The binder covers a surface of archaeal prefoldin subunit beta where a beta hairpin lies beside a pair of helices. The site offers an exposed strand edge and hydrophobic side chains bordered by charged ones.

Target sequence: MSSGQLPPEVQQKVQKAQQLQQKAQNVSVQKQRSESRLDQIEEAIEELEETSEDTKVFKSLGDVIIEKESPDKLKGELEEEKEDLELRVKTLEKQEDKIKNKLQELQQEIQQQVGGAGGGNMPPGEAG

Starting design, a 91-residue minibinder: GRRRARRVRYRFILIPISNPSEAAAAARARYEEAAEEVMDEPMTDEELLEFLQRIVRLIRRLAEENNDDGDDSDVEIIVIVTEEEADDDDQ

Here is the predicted structure of the unmutated complex.
């Protein structure tokens, strides 16, 4: 008599599935933030490509603003950061895929236990 | 001939913040719009640095007010100063 509708093993799987759904949301948010950072870096790179060598460019560090040697130097720094972010997005995508696969597996187990074995834990209607 | 009407534009790109608070976005837009006005004399490097320093502090302050929980560690602002004058092609 552990629960009205579901055996404890199924309830534990349902709780785990909810935890995986929350983790997938967290990973998705982190991916979206990394993609937004990428968009800003790409915008900066595009604008730097259209500048002359005499264009003054600055980058903040906290509340301090620092003049960079040239647009090409700043662009190089941003391109390196872009590559790092692209790798981070790929890592987050792989994490998201793993969670999705575990979630699908768990949901299939729950469905099999509720559809076949789960009925054994609640009184059948005897109608058959 | 050279034209005295020079237009200096400041572009502020906030990294990693793509969607800054409304107050920070408004401050960014205000200073970008204001910088499109015609300037009679260019700022010295020292004057420009002080100007940009004040704007960066304002934008970060506004972003922090809207984001109490976040340490925006390493929020970076890139500033590109573009001169929009036609005297490159002396016609």

All structures here are predicted, and all changes in binding are computed rather than measured. Each mutant is made from the reference, the best design so far, and substitutions are always in the binder.

## Mutant 1

With L52F, V56L, R60K and I80K, predicted recognition of the target is far poorer than in the starting design, which remains the reference. No reliable pose emerges. Originally, the binder's third strand pairs with the hairpin, placing I80 against target E47, L48 and V57, while L52 on its second helix covers target F58 and I65. Burying a lysine or crowding the helix could each be responsible.

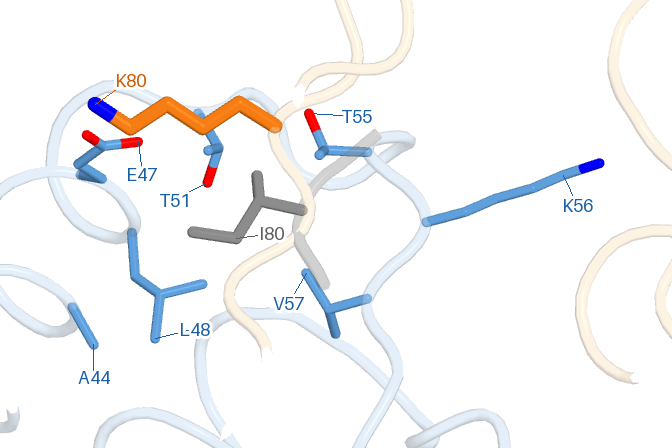
I80K laid onto the earlier pose near target E47, L48 and V57, with the old side chain gray, the new one orange and target residues blue. Throughout, dashed lines are the polar contacts of just the one model drawn; the text counts only contacts that most of the models share.

## Mutant 2

The I13L, L48N, E76K, I77L mutant looks like a worse binder in the model and is dropped. Binder position 76 trades a salt bridge with target K59 for one with target E81, leaving lysine beside lysine. Binder N48 largely loses the leucine's contact with target F58, whereas L77 preserves the backbone bonds to target S60.

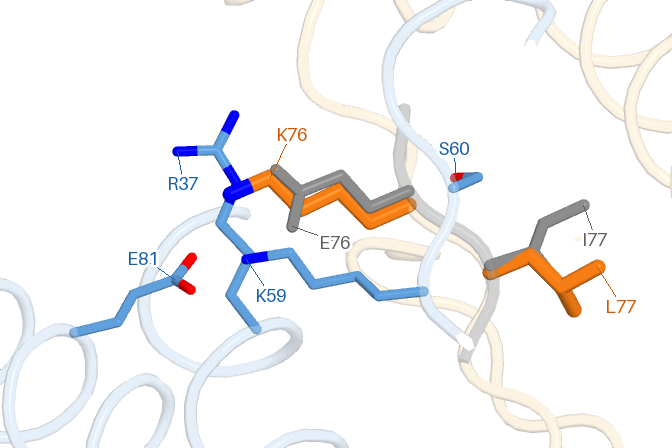
E76K and I77L beside target K59, S60 and E81.

## Mutant 3

For P16F, R60F and V79L, the result is a predicted gain in binding, and this becomes the reference. Binder L79 keeps its strand pairing with target F58 and now reaches target I65, plausibly filling the hairpin face better. Binder F60 gives up arginine's polar bonds but still lies against target G62 and D63. On the binder's first strand, position 16 leaves target R37 and I15 shifts toward target E43, A44 and E47. No substitution can be credited alone.

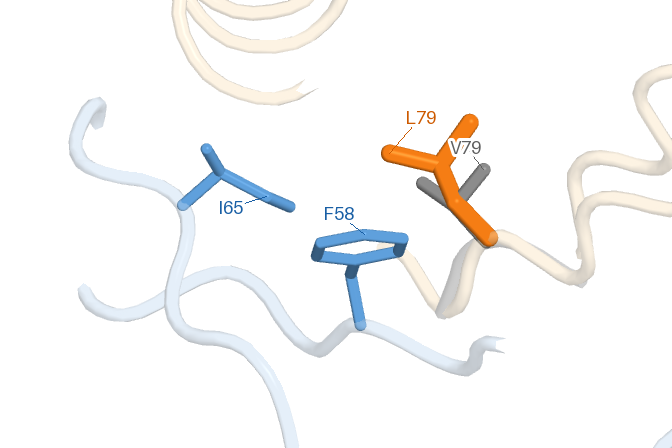
V79L beside target F58 and I65.

## Mutant 4

Next come F16L, N19D and A25E. Predicted binding is enhanced, and all are kept. Binder N19, in a loop, only grazes the target helix, but aspartate rests against target R33 and forms a salt bridge with target R37. Its neighbour P20 settles onto target R33 and S36. Matching this basic patch is the likeliest benefit, since binder positions 16 and 25 make little or no contact.

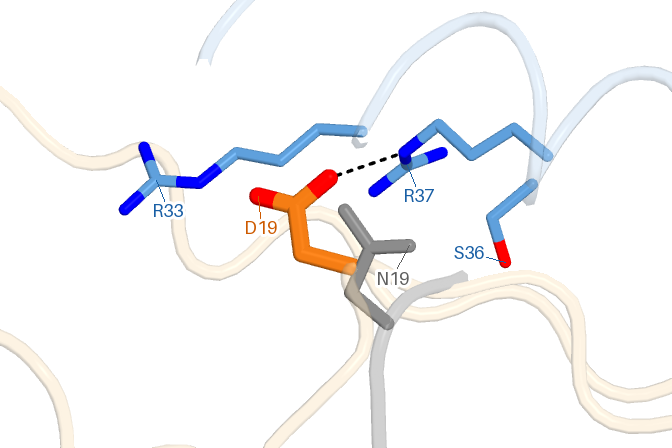
N19D with target R33, S36 and R37.

## Mutant 5

Under L16F, L48N and D74G, predicted affinity goes down, so the reference stands. Binder L48 leans on target K56, and asparagine loses that contact. Binder G74 retains the backbone bond to target R37, and position 16 stays marginal. Some first-strand packing on the target helix also disappears, which may contribute.

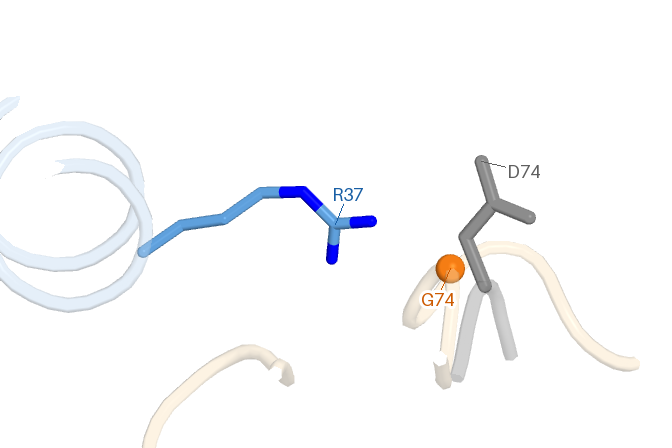
D74G beside target R37.

## Mutant 6

In the R3N, I13V, L49F, E83R mutant, modelled recognition is improved, making it the new reference. Binder R83 pairs its backbone with target D54, where glutamate had no stable contact, and T82 gains a hydrogen bond to target T55. This longer strand pairing may explain the gain. Meanwhile, binder position 49 moves from target F58 to I65, V13 still meets target E47, and position 3 stays off the interface.

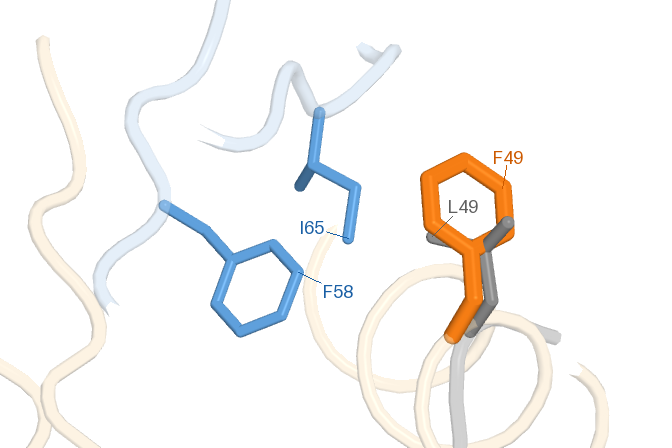
L49F with target F58 and I65.

## Mutant 7

The R28N, R57M, E76L, L79P mutant looks like a far worse binder in the prediction and is discarded. Proline has no amide hydrogen, and binder P79 loses the backbone bond to target F58 in the middle of the paired strand, probably a serious cost. Binder L76 also forfeits the bridge to target K59, and N28 loses arginine's hydrogen bond to target Q40. Binder M57 still touches target D63.

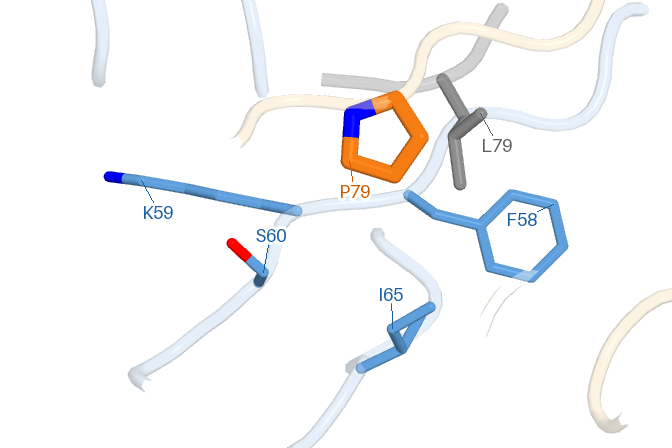
L79P beside target F58, K59, S60 and I65.

## Mutant 8

With D45R, E76W and L79M, computed binding shows a loss, and the reference is retained. Binder D45 pairs with target K56; arginine puts a like charge there, though it finds target E67. Binder W76 replaces the bridge to target K59 with packing on target K59, L78 and E81. Since binder M79 preserves leucine's contacts, the altered charges are the likelier cause.

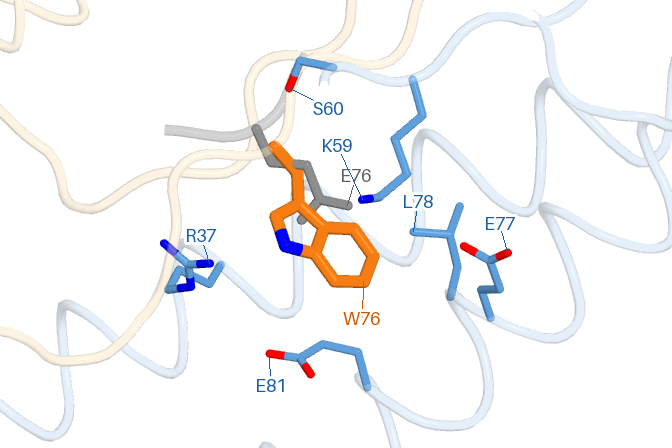
E76W among target K59, L78 and E81.

## Mutant 9

Here the substitutions are I15V, G70E and I78V. Predicted binding is essentially unaffected, and they are not adopted. Binder V15 keeps only target A44, while V78 exchanges target K59 and L74 for A44 and L78. Both sites seem to tolerate a smaller hydrophobic residue. Binder position 70 has no lasting contact either way.

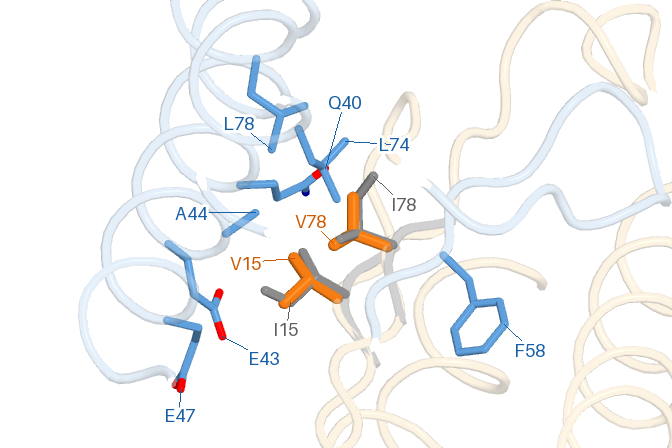
I78V and I15V near target A44, L74 and L78.

## Mutant 10

Under V13A, D19Q and E76R, expected affinity falls, leaving the reference in place. Binder Q19 loses the salt bridge to target R37. Binder R76 brings positive charge near that same arginine and bridges to target E81 instead of K59. Binder A13 still reaches target E47, so removing the acids seems the larger problem.

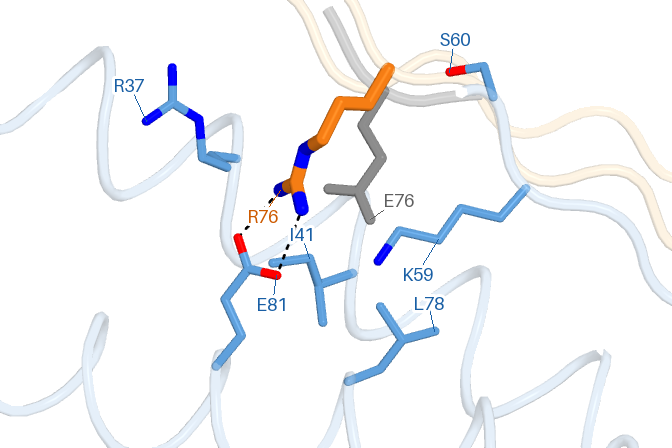
E76R near target R37, K59 and E81.

## Mutant 11

In the L48F, E76N, I80V mutant, predicted recognition is poorer, and nothing is kept. Binder V80 holds target V57 but no longer spans across to target E47 and L48. Binder N76 cannot make the salt bridge to target K59, and F48 finds no stable partner. Both thinner packing and lost charge pairing may matter.

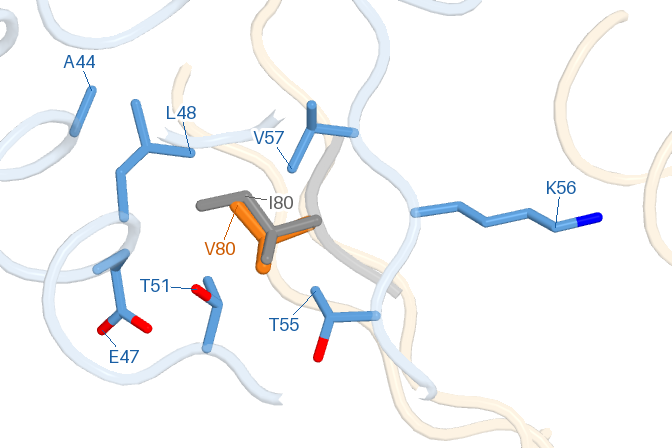
I80V with target E47, L48 and V57.

## Mutant 12

The S18G, P20Q, I55L mutant is modelled as neither a better nor a worse binder, so the reference stays. Binder position 18 bonds to target Q40 through its backbone, which glycine can also do. Binder Q20 loses proline's packing on target R33 and S36, suggesting that it is dispensable or offset by new contacts on the hairpin. Binder position 55 remains out of contact.

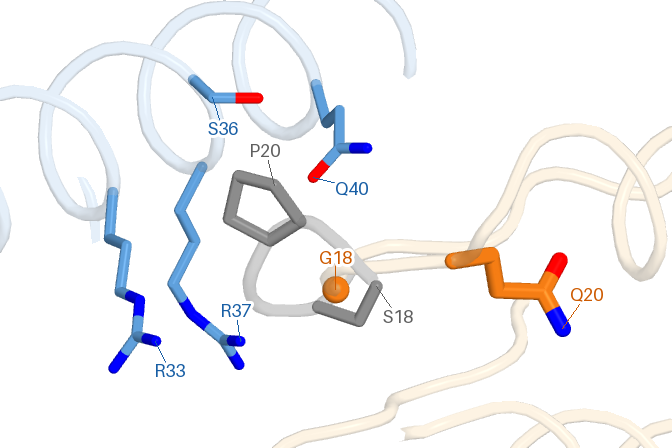
S18G and P20Q near target R33, S36 and Q40.

## Mutant 13

For P20E, L48V and E76Y, predicted binding is about level with the reference, which is retained. Binder Y76 loses the salt bridge but lies along target K59 and L78 and hydrogen-bonds to target E81, formerly a like-charged neighbour. Binder E20 adds a bridge to target R33. Either could compensate, and V48 gives up only glancing contacts.

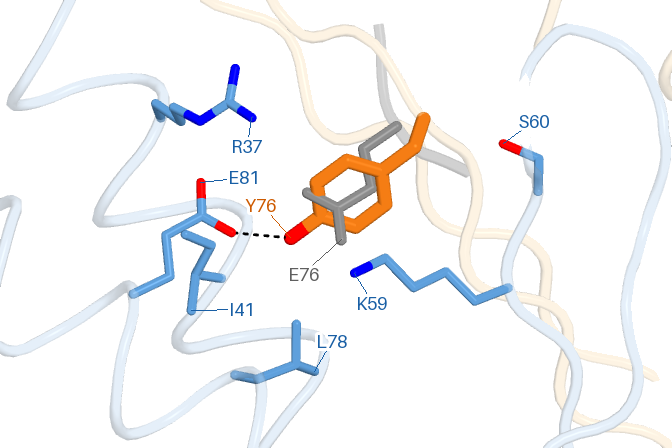
E76Y among target K59, L78 and E81.

## Mutant 14

Now consider L16T, I17S, D45E and V81S. Predicted binding is greatly diminished, and the mutant is dropped, with no dependable pose to inspect. In the reference, binder I17 sits against target R37, Q40 and I41, and V81 pairs with the backbone of target K56. Serine is less hydrophobic and favors strands less, so both strands may suffer, although the other substitutions cannot be excluded.

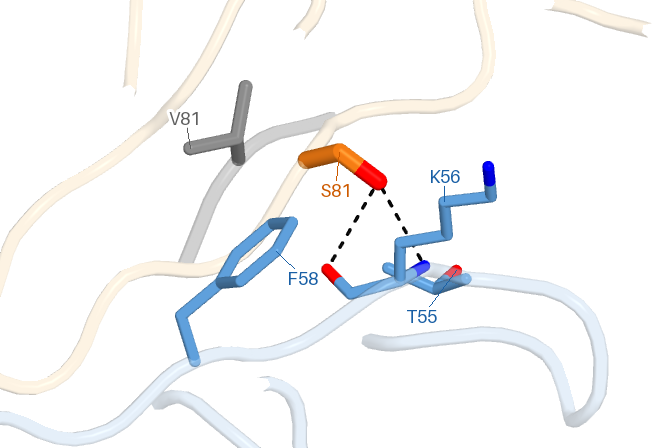
V81S near target T55, K56 and F58.

## Mutant 15

Under V13R, D19Y, P20V and I78A, computed affinity drops sharply, and the reference stands. Binder A78 is too short to keep isoleucine's packing on target K59 and L74, and Y19 loses the bridge to target R37. Binder V20 shifts to target Q40. A new salt bridge from binder R13 to target E47 apparently cannot make up the difference.

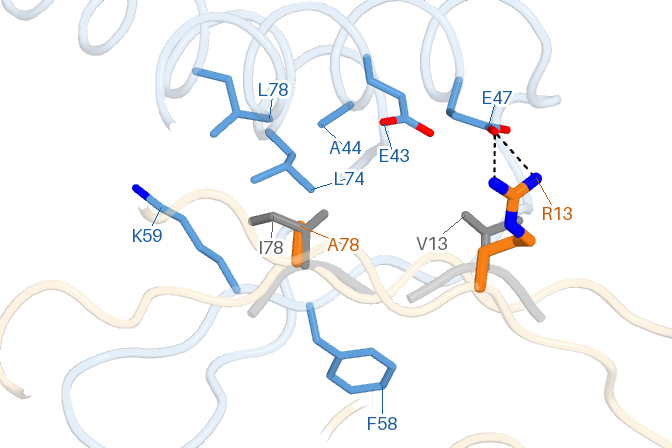
I78A and V13R near target E47, F58, K59 and L74.

## Mutant 16

With I17V, F49Y, Q53N and E76A, predicted recognition is far poorer, and the mutant is set aside. Binder Q53 hydrogen-bonds to the backbone of target D63 and I65, and the shorter asparagine loses those bonds. Binder A76 gives up target K59, V17 loses target Q40, and Y49 moves from target I65 to F58. The losses probably accumulate.

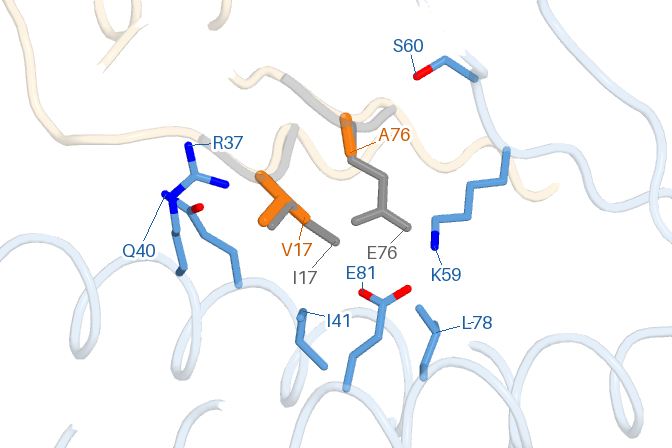
I17V and E76A near target R37, Q40, I41 and K59.

## What the target wants

The best design is mutant 6, predicted to bind far better than the start. It carries R3N, I13V, P16L, N19D, A25E, L49F, R60F, V79L and E83R.

Final sequence: GRNRARRVRYRFVLILISDPSEAAEAARARYEEAAEEVMDEPMTDEELFEFLQRIVRLIFRLAEENNDDGDDSDVEIILIVTREEADDDDQ

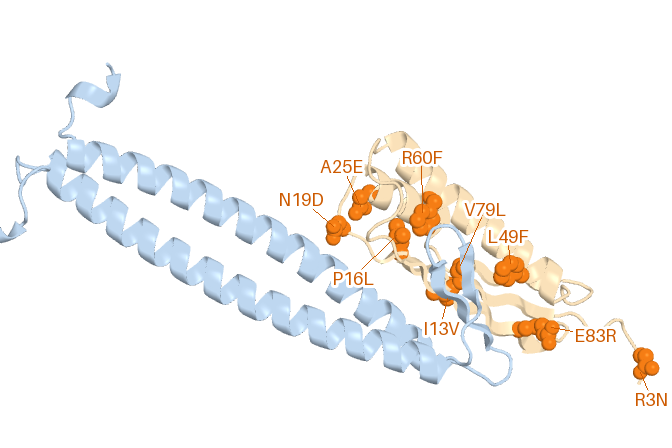
The final complex, with the target pale blue, the binder pale orange and side chains that differ from the start as orange spheres.

Because substitutions always come in groups, preferences at single positions are inferences. The predictions favor an unbroken binder strand from 77 to 83, paired with target S60, F58, K56 and D54, with aliphatic side chains at 78, 79 and 80. Around it, they favor hydrophobic binder residues at 15 and 17 against the target helix and at 49, 52, 56 and 60 over the hairpin, with glutamine at 53 to reach the hairpin backbone.

At the rim, they favor acids at binder 19, 45 and 76, facing target R37, K56 and K59, although tyrosine at 76 is tolerated in a mutant that also carries E20. They argue against proline or serine within the paired strand, lysine at 80, alanine at 78, and positive charge beside the target's basic residues.